# A nanobody against a STAS domain

A phenylalanine on one of the target's helices was the most distinctive residue of this site, its ring surrounded by side chains from the binder's framework and CDR loops. The target was a STAS domain-containing protein from Rheinheimera, possibly a single domain of it, and the binder was a nanobody. All structures were computed, and every effect on binding was judged from a model's assessment of the interface, with nothing measured.

Target sequence: MSVQITPKADFLVVEFGHDLTIFTVRDCYEALKKLTSMTMEKVILDLSAVNDFDSSGVQLVLWVMQHHKDKNFTLTHSENPAVSRVFQLYSLDFTSDAAAI

Starting nanobody: EVQLVESGGGLVQPGGSLRLSCAASDYTYLIVAAGWYRQAPGKGREFVAAIDLVGNTYYADSVKGRFTISRDNSKNTVYLQMNSLRAEDTAVYYCAANLYNGIIRRYWGQGTQVTVSS

Computed backbone of the complex, before any changes:
């Protein structure tokens, strides 16, 4: 449902479930605390299965990356407009003339 | 306090290239989104390019096909590759970034001069 961590040969894959929202981020947070005890340096955050994604989900992703600065995170979302659309909202103020100043 | 450190500006002939860099000085901050603006003398600041955390890119029409924005998360740095430069690209270029360290806040660089002149 919320998230699964799968060790590979020299990296970890963090697969998020269909919902990464205010309703699921607490479960994701609790599961992702396990990264503290894992020694692999490379981590893939796989958002490709996410269908429902909100600002709480963005905050969770930012938290895990900032909290584990000892790891090298890569986000994957190649087929997923639900995720890309929300991240675009965090970038929209860069394109507005009024928001520039 | 975190700062955005810009580099790569300078004087270049028309048709030339420059690469601007923008790095967050404190590696504990994450670049959520970043972009470049420019301001020519006597004009308002205009949007040039932006990139978000997942790699979506956005460009002003005046620079599409000539400028490329990119990021290197391992170096906490955003780049603007400027090709086929024209006199009208002459401006002070400002990096801006939404940085995360518990909260997301907007930060601005001090600006770097780009001058395109023969």
């Amino acid at each position: 449902m919320s998230v699964q961590i799968t060790p590979k040969a020299d990296f970890l894959v963090v697969e998020f479930g269909h919902d990464l929202t205010i309703f699921t981020v607490r479960d994701c947070y609790e599961a992702l605390k396990k990264l503290t005890s894992m020694t692999m340096e490379k981590v893939i955050l796989d958002l490709s299965a996410v269908n429902d994604f909100d600002s709480s989900g963005v905050q969770l992703v930012l938290w895990v990356m900032q909290h584990h600065k000892d790891k090298n995170f890569t986000l994957t979302h190649s087929e997923n407009p639900a995720v890309s659309r929300v991240f675009q909202l965090y970038s929209l103020d860069f394109t507005s003339d009024a928001a520039a100043i | 306090e975190v700062q955005l450190v810009e580099s790569g500006g300078g004087l270049v002939q028309p048709g030339g290239s420059l690469r601007l860099s923008c790095a967050a000085s404190d590696y504990t901050y994450l670049i959520v989104a970043a972009g470049w603006y420019r301001q020519a003398p006597g004009k308002g600041r205009e949007f040039v390019a932006a990139i978000d955390l997942v790699g979506n890119t956005y460009y002003a029409d005046s620079v599409k096909g000539r400028f490329t924005i990119s990021r290197d998360n391992s170096k906490n740095t955003v780049y603007l590759q400027m090709n086929s430069l024209r006199a009208e690209d002459t401006a002070v270029y400002y990096c801006a970034a939404n940085l995360y360290n518990g909260i997301i806040r907007r930060y601005w660089g001090q600006g770097t001069q780009v001058t395109v002149s023969s």

Residues are numbered sequentially along each chain, without an antibody numbering scheme. Each trial was built on and compared with the parent sequence, the best design up to that point.

## Around the target's Phe94 and Phe87

Trial 1 put serine in place of Ala33, a CDR1 residue that lay against the target's Ser91 and Phe94. Predicted binding was essentially unchanged, and the parent sequence stayed. Ser33 kept the contact with Phe94 but not Ser91, while the binder's Arg106 gained a salt bridge to the target's Asp97. Serine is little larger than alanine, which probably explained the tolerance.

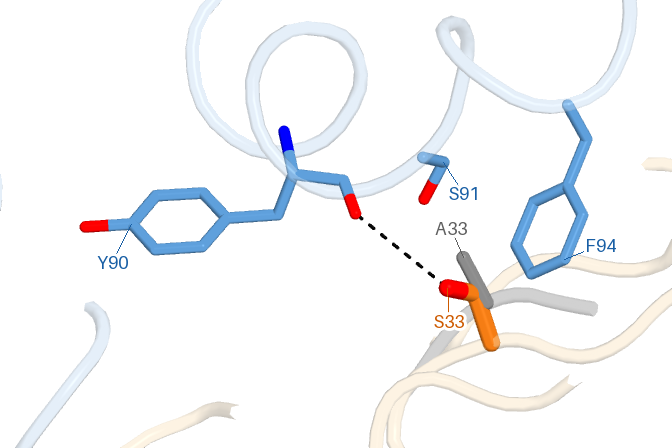
Serine (orange) in place of Ala33 (gray), with the target's Tyr90, Ser91 and Phe94 in blue. Throughout, dashed lines are the polar contacts of just the one model drawn; only those that persist from model to model count as bonds in the text.

Trial 2 combined leucine in place of Ala33 with tyrosine in place of Arg106. The alanine had touched the target's Ser91 and Phe94, and the CDR3 arginine had formed a salt bridge with Asp93 while resting against Phe94. The result was a predicted loss, and the model could not place the binder reliably. Crowding at position 33 or the missing positive charge could have been responsible.

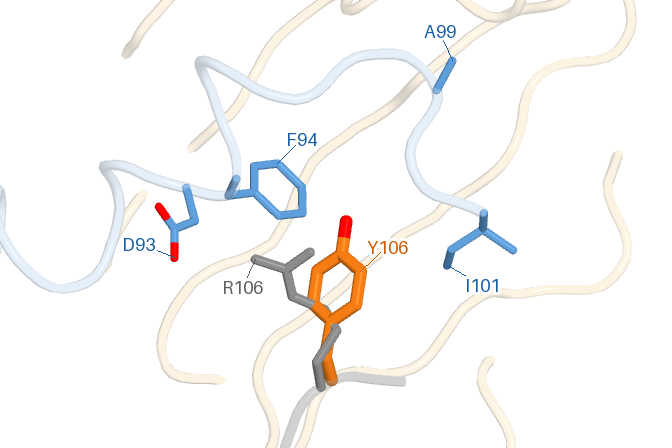
Tyrosine in place of Arg106, near the target's Asp93 and Phe94.

Trial 3 moved to CDR2, with phenylalanine in place of Leu53 and aspartate in place of Tyr58. The leucine had nestled among the target's Met65, Leu75 and Phe87, and the tyrosine had lain against Gln88 and Thr95. A large predicted loss followed, with no dependable binding arrangement. A rigid ring may have fitted the hydrophobic patch poorly, or aspartate may have been too short and polar to replace tyrosine.

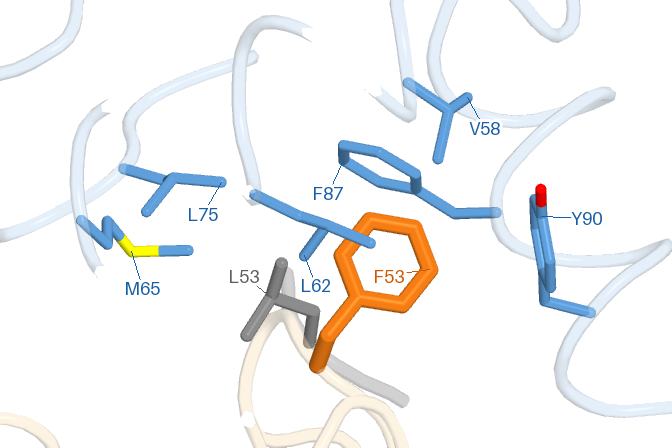
Phenylalanine in place of Leu53, near the target's Met65, Leu75 and Phe87.

Trial 4 tested aspartate in place of Arg106, the partner of the target's Asp93 and a neighbour of Phe94. This gave a predicted loss and left the binder's position uncertain. Reversing the charge presumably turned attraction to Asp93 into repulsion, and also removed the long side chain that had covered part of the ring.

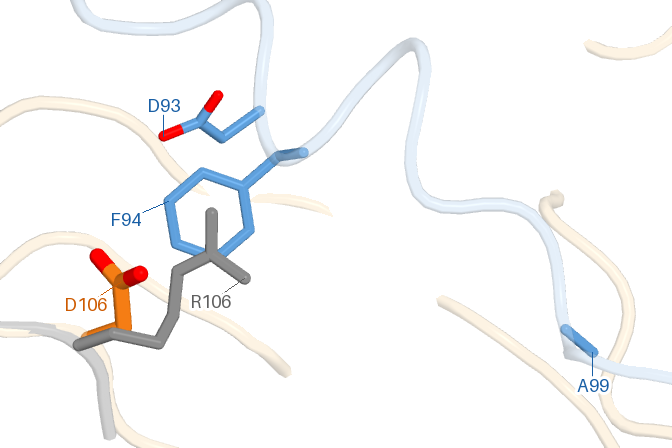
Aspartate in place of Arg106, beside the target's Asp93 and Phe94.

## The target's Leu62 to Lys69 and nearby surfaces

Trial 5 paired isoleucine in place of Val32, in CDR1, with leucine in place of Tyr100, in CDR3. Both original residues had touched the target's Leu62, and the tyrosine also reached Gln66. The predicted loss was large, and no trustworthy complex emerged. Both replacements were hydrophobic, so shape may have mattered here, whether through the extra bulk at position 32 or the missing flat ring at position 100.

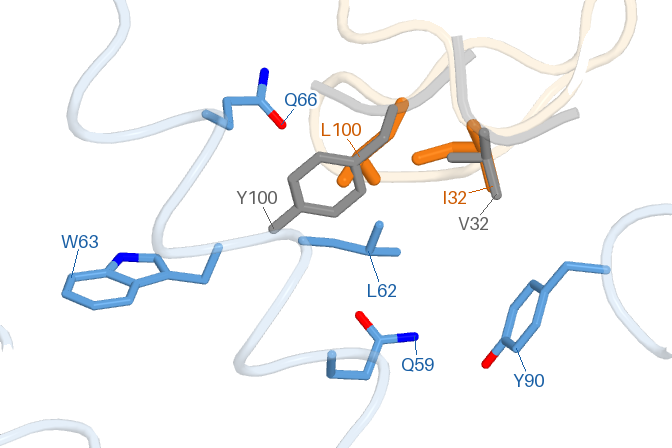
Leucine in place of Tyr100 and isoleucine in place of Val32, around the target's Leu62, Trp63 and Gln66.

Trial 6 introduced valine in place of Leu30, which had contacted the target's Leu62 and Met65 from CDR1. This was a predicted gain, and the variant became the parent sequence. Val30 lay against Met65 and Gln66, and new hydrogen bonds appeared, including a backbone bond between the binder's Thr28 and the target's Gln66. The shorter side chain may have let the loop settle closer to the helix.

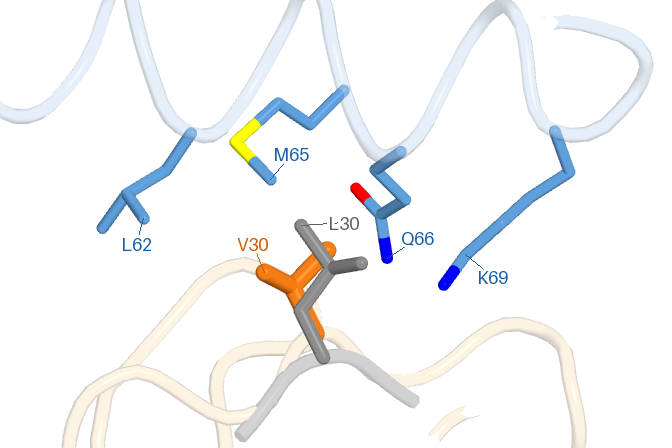
Valine in place of Leu30, near the target's Leu62, Met65, Gln66 and Lys69.

Trial 7 placed valine in place of Ala50, in CDR2, and tyrosine in place of Asn101, in CDR3. The alanine had touched the target's Phe94, and the asparagine had hydrogen-bonded to Gln66. Together they brought a predicted gain, and both were carried forward. Val50 still met Phe94 and Tyr101 leaned on Gln66, although the binder's Ala33 lost touch with Phe94. Either larger side chain could have improved the fit, and their contributions were not separated.

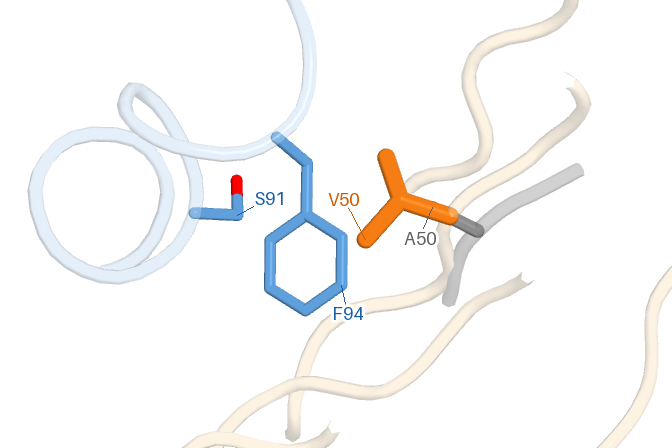
Valine in place of Ala50, beside the target's Ser91 and Phe94.

Trial 8 used asparagine in place of Tyr27, in CDR1, and glycine in place of Asn56, in CDR2. The tyrosine had made a backbone hydrogen bond with the target's Lys69, while Asn56 had only grazed Ser84 and Gln88. The pair produced a predicted gain and entered the parent sequence. Neither new residue kept a consistent contact with the target, so the contacts did not explain the improvement. An effect on loop shape was one possibility.

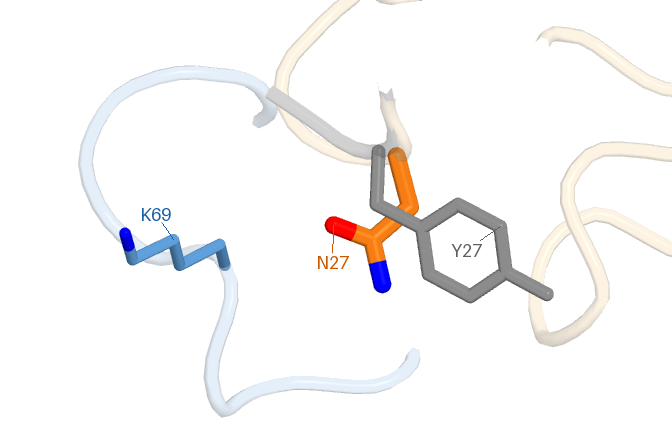
Asparagine in place of Tyr27, near the target's Lys69.

## The target's Phe94 and the edges of the site

Trial 9 tried proline in place of Val50 and tyrosine in place of Arg106. Both original residues had contacted the target's Phe94, and the arginine had also paired with Asp93. The model gave a large predicted loss and could not settle on a binding position. Proline, which lacks a backbone NH, may have disturbed the strand leading into CDR2, and tyrosine could not supply the salt bridge.

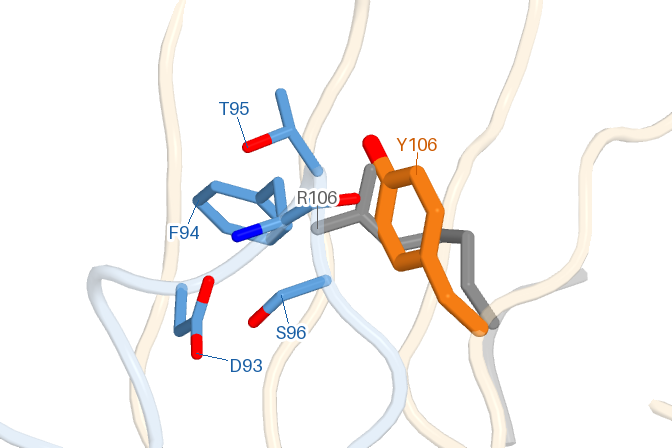
Tyrosine in place of Arg106, with the target's Asp93, Phe94 and Thr95.

Trial 10 put phenylalanine in place of Ala34, a CDR1 residue that only brushed the target's Phe94. A large predicted loss resulted. The new ring also scarcely reached Phe94, and the binder's Asn98 gained a contact there, so the contacts offered no clear cause. This position usually faces a nanobody's core, where a bulky ring might have strained the fold.

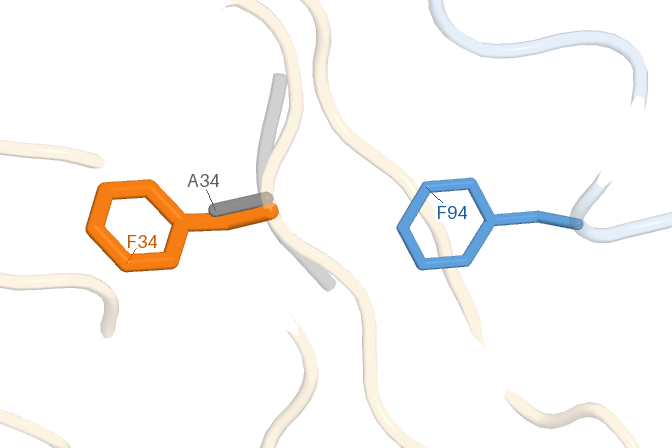
Phenylalanine in place of Ala34, with the target's Phe94.

Trial 11 examined threonine in place of Val54, which lay against the target's Leu75, His77 and Phe87 from CDR2. The change was a predicted loss. Thr54 retained only Phe87, and the binder's Asp52 lost its own contact with that ring. Threonine has nearly the shape of valine, so exchanging a methyl for a hydroxyl on a largely hydrophobic surface was the likely cost.

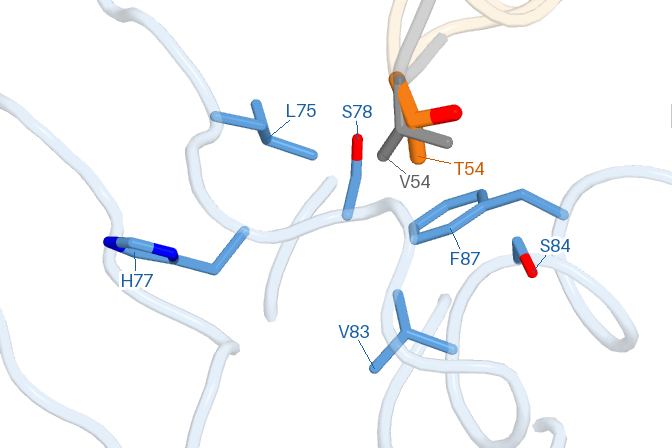
Threonine in place of Val54, near the target's Leu75, His77 and Phe87.

Trial 12 combined leucine in place of Thr28, which touched the target's Lys69 from CDR1, with arginine in place of Tyr101, which rested on Gln66. There was no appreciable predicted gain or loss, and the parent sequence was retained. Leu28 made a backbone hydrogen bond with Gln66, which Arg101 only skimmed. These peripheral positions seemed permissive, though opposing effects could have cancelled.

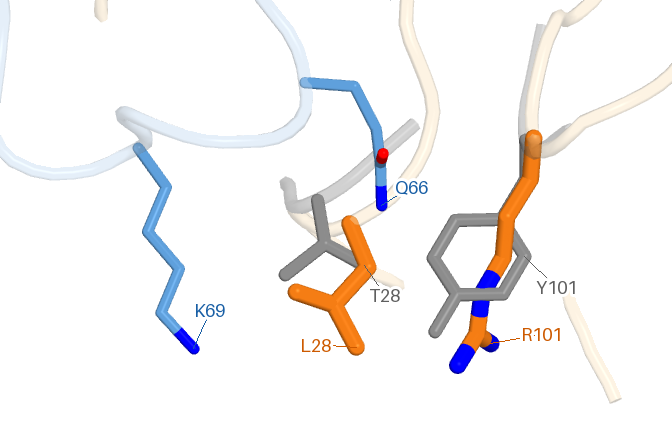
Leucine in place of Thr28 and arginine in place of Tyr101, near the target's Gln66 and Lys69.

## The target's hydrophobic patch and Tyr90 to Thr95

Trial 13 brought together glutamine in place of Leu53 and valine in place of Tyr100. The leucine had sat among the target's Met65, Leu75 and Phe87, and the tyrosine now spanned Leu62, Trp63 and Gln66. The outcome was a large predicted loss, without a reliable complex. A polar amide probably suited the patch poorly, and valine lacked the reach of the ring, so either change could have done the damage.

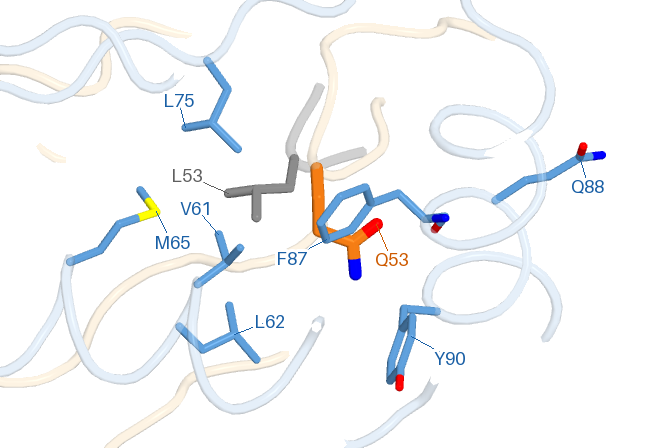
Glutamine in place of Leu53, overlaid on the parent's pose near the target's Met65, Leu75 and Phe87.

Trial 14 set tyrosine in place of Asn98, a CDR3 residue that hydrogen-bonded to the target's Asp93 and to the backbone of Tyr90. It came out as a predicted loss. Tyr98 touched Tyr90, Asp93 and Phe94 and still bonded to Asp93, but the backbone bond was gone, and the binder's Arg106 no longer met Phe94. The added surface apparently did not repay the loss of a small, well-placed amide.

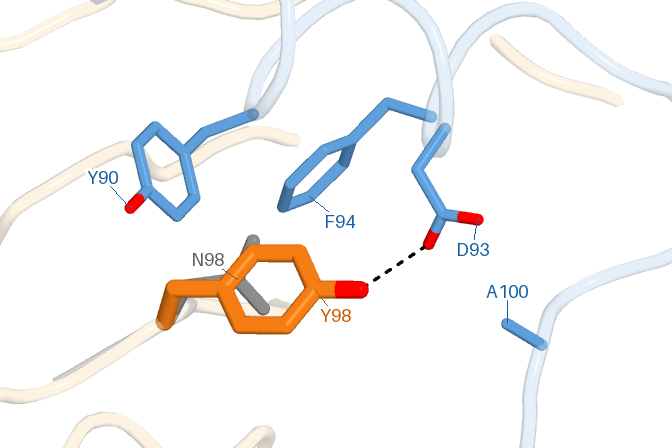
Tyrosine in place of Asn98, beside the target's Tyr90, Asp93 and Phe94.

Trial 15 tested asparagine in place of Val54, the neighbour of the target's Leu75, His77 and Phe87. A predicted loss followed. Asn54 kept Phe87 and found a hydrogen bond to the backbone of Ser78, but gave up Leu75 and His77. As with threonine, a polar group seemed a poor substitute for valine's nonpolar contact, even with a new hydrogen bond.

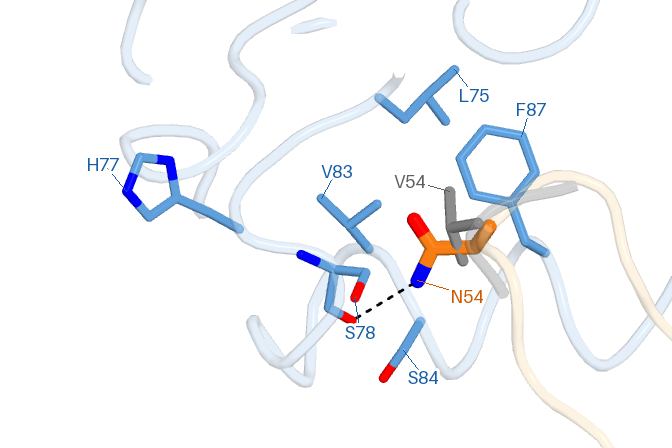
Asparagine in place of Val54, near the target's Leu75, His77, Ser78 and Phe87.

Trial 16 put tyrosine in place of Gly35, which lay at the end of CDR1 in faint contact with the target's Phe94. This caused a large predicted loss. Tyr35 reached Thr95 and bonded to the backbone of Ser91, but the binder's Tyr37 lost both its contact with Phe94 and its hydrogen bond to that residue's backbone. Glycine's lack of a side chain had probably left room for the target's ring.

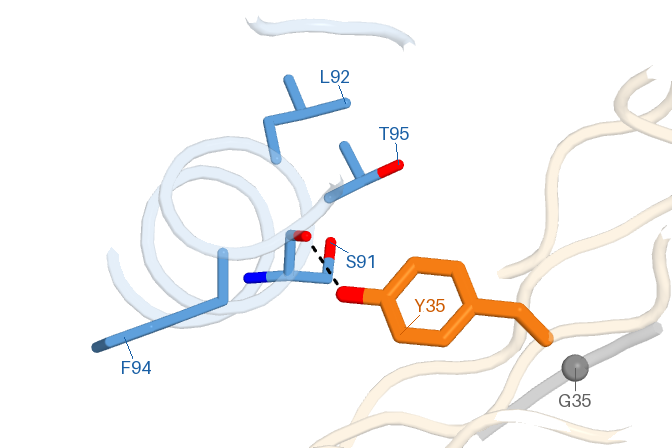
Tyrosine in place of Gly35, near the target's Ser91, Phe94 and Thr95.

Trial 17 introduced aspartate in place of Leu53, in the patch formed by the target's Met65, Leu75 and Phe87. The predicted loss was large, and the binder could not be positioned with confidence. Burying a charge among nonpolar groups is costly, which was the likely reason. Unlike the earlier trials at this position, this one isolated the effect of replacing the leucine.

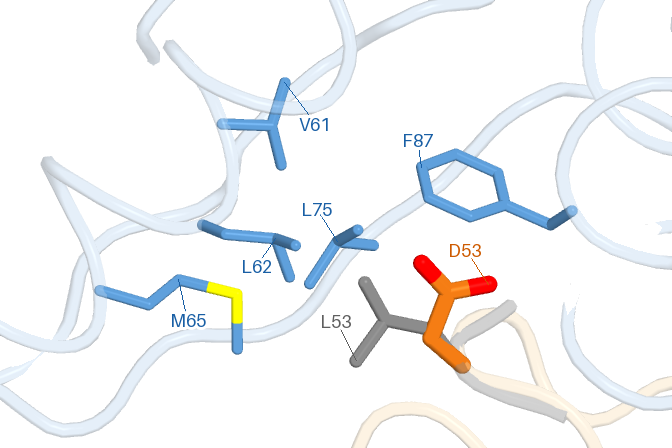
Aspartate in place of Leu53, overlaid on the parent's pose near the target's Met65, Leu75 and Phe87.

Trial 18 paired leucine in place of Gly35 with alanine in place of Val50. The glycine had lightly touched the target's Phe94, and the valine had rested against it. The pair gave a large predicted loss. The binder shifted, Leu35 met Thr95, Ala50 held no lasting contact, and the binder's Tyr37 again lost Phe94. The resemblance to trial 16 suggested crowding at position 35, although the smaller residue at position 50 may have contributed.

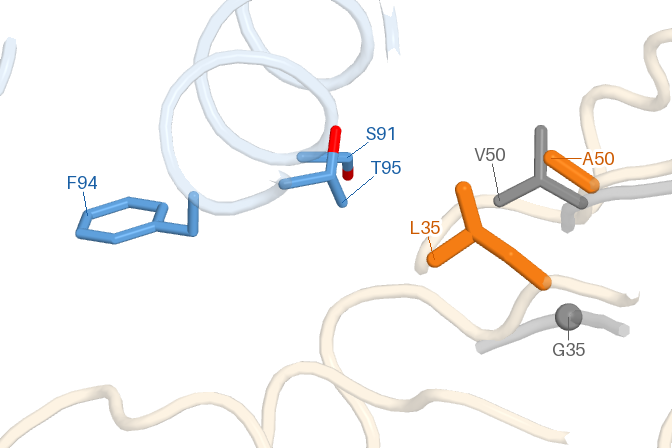
Alanine in place of Val50 and leucine in place of Gly35, around the target's Ser91, Phe94 and Thr95.

Trial 19 combined phenylalanine in place of Ala33, which touched the target's Ser91, with methionine in place of Ile104, a CDR3 residue against Leu62 and Tyr90. A large predicted loss resulted. Phe33 reached Phe87, Tyr90, Ser91 and Phe94, but Met104 kept only Tyr90, and the binder's Asn98 lost its hydrogen bonds to Tyr90 and Asp93. The ring may have wedged the surfaces apart, though methionine's share remained unknown.

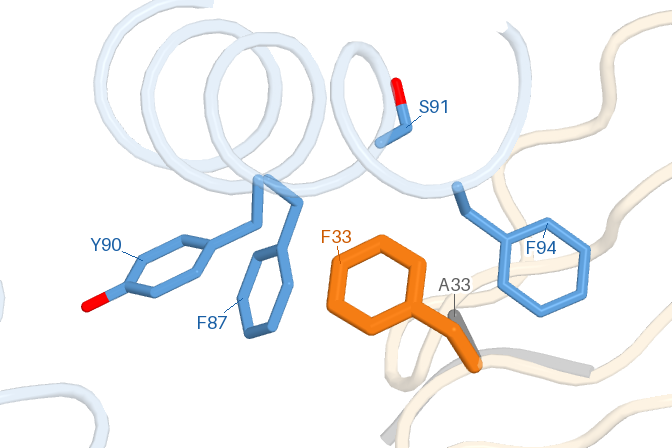
Phenylalanine in place of Ala33, among the target's Phe87, Tyr90, Ser91 and Phe94.

## The whole interface

The best design was the parent sequence established in trial 8, carrying Asn27, Val30, Val50, Gly56 and Tyr101. It showed a large predicted gain over the starting nanobody, with a confidently modelled interface.

Final nanobody: EVQLVESGGGLVQPGGSLRLSCAASDNTYVIVAAGWYRQAPGKGREFVAVIDLVGGTYYADSVKGRFTISRDNSKNTVYLQMNSLRAEDTAVYYCAANLYYGIIRRYWGQGTQVTVSS

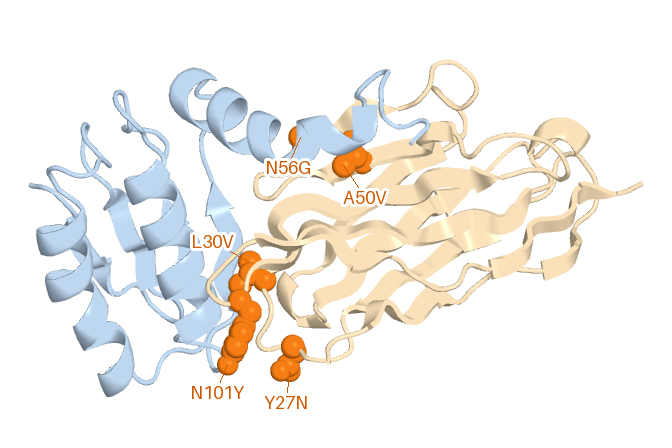
The final complex, with the target in pale blue, the binder in pale orange and the side chains that differ from the start as orange spheres.

The predictions favored a roomy seat for the target's Phe94, lined by the binder's Tyr37, Phe47, Val50, Ala96 and Arg106. Glycine at position 35 and alanine at position 34 were preferred to bulky replacements. Position 33 accepted alanine or serine, while larger residues there appeared only in paired changes with predicted losses.

Against the target's Met65, Leu75 and Phe87, the predictions favored aliphatic side chains, leucine at binder position 53 and valine at 54. Near the target's Asp93, they favored the positive charge of Arg106 and the compact amide of Asn98. Along the helix bearing Leu62 and Gln66, valine was preferred to leucine at binder position 30. The binder's Val32, Tyr100 and Ile104 also covered that helix, but were tested only in paired changes, and positions 28 and 101 appeared more forgiving.

The changes to avoid, on these predictions, were polar or charged groups on the hydrophobic patch, a negative charge facing Asp93, and added bulk around Phe94 that displaced existing hydrogen bonds.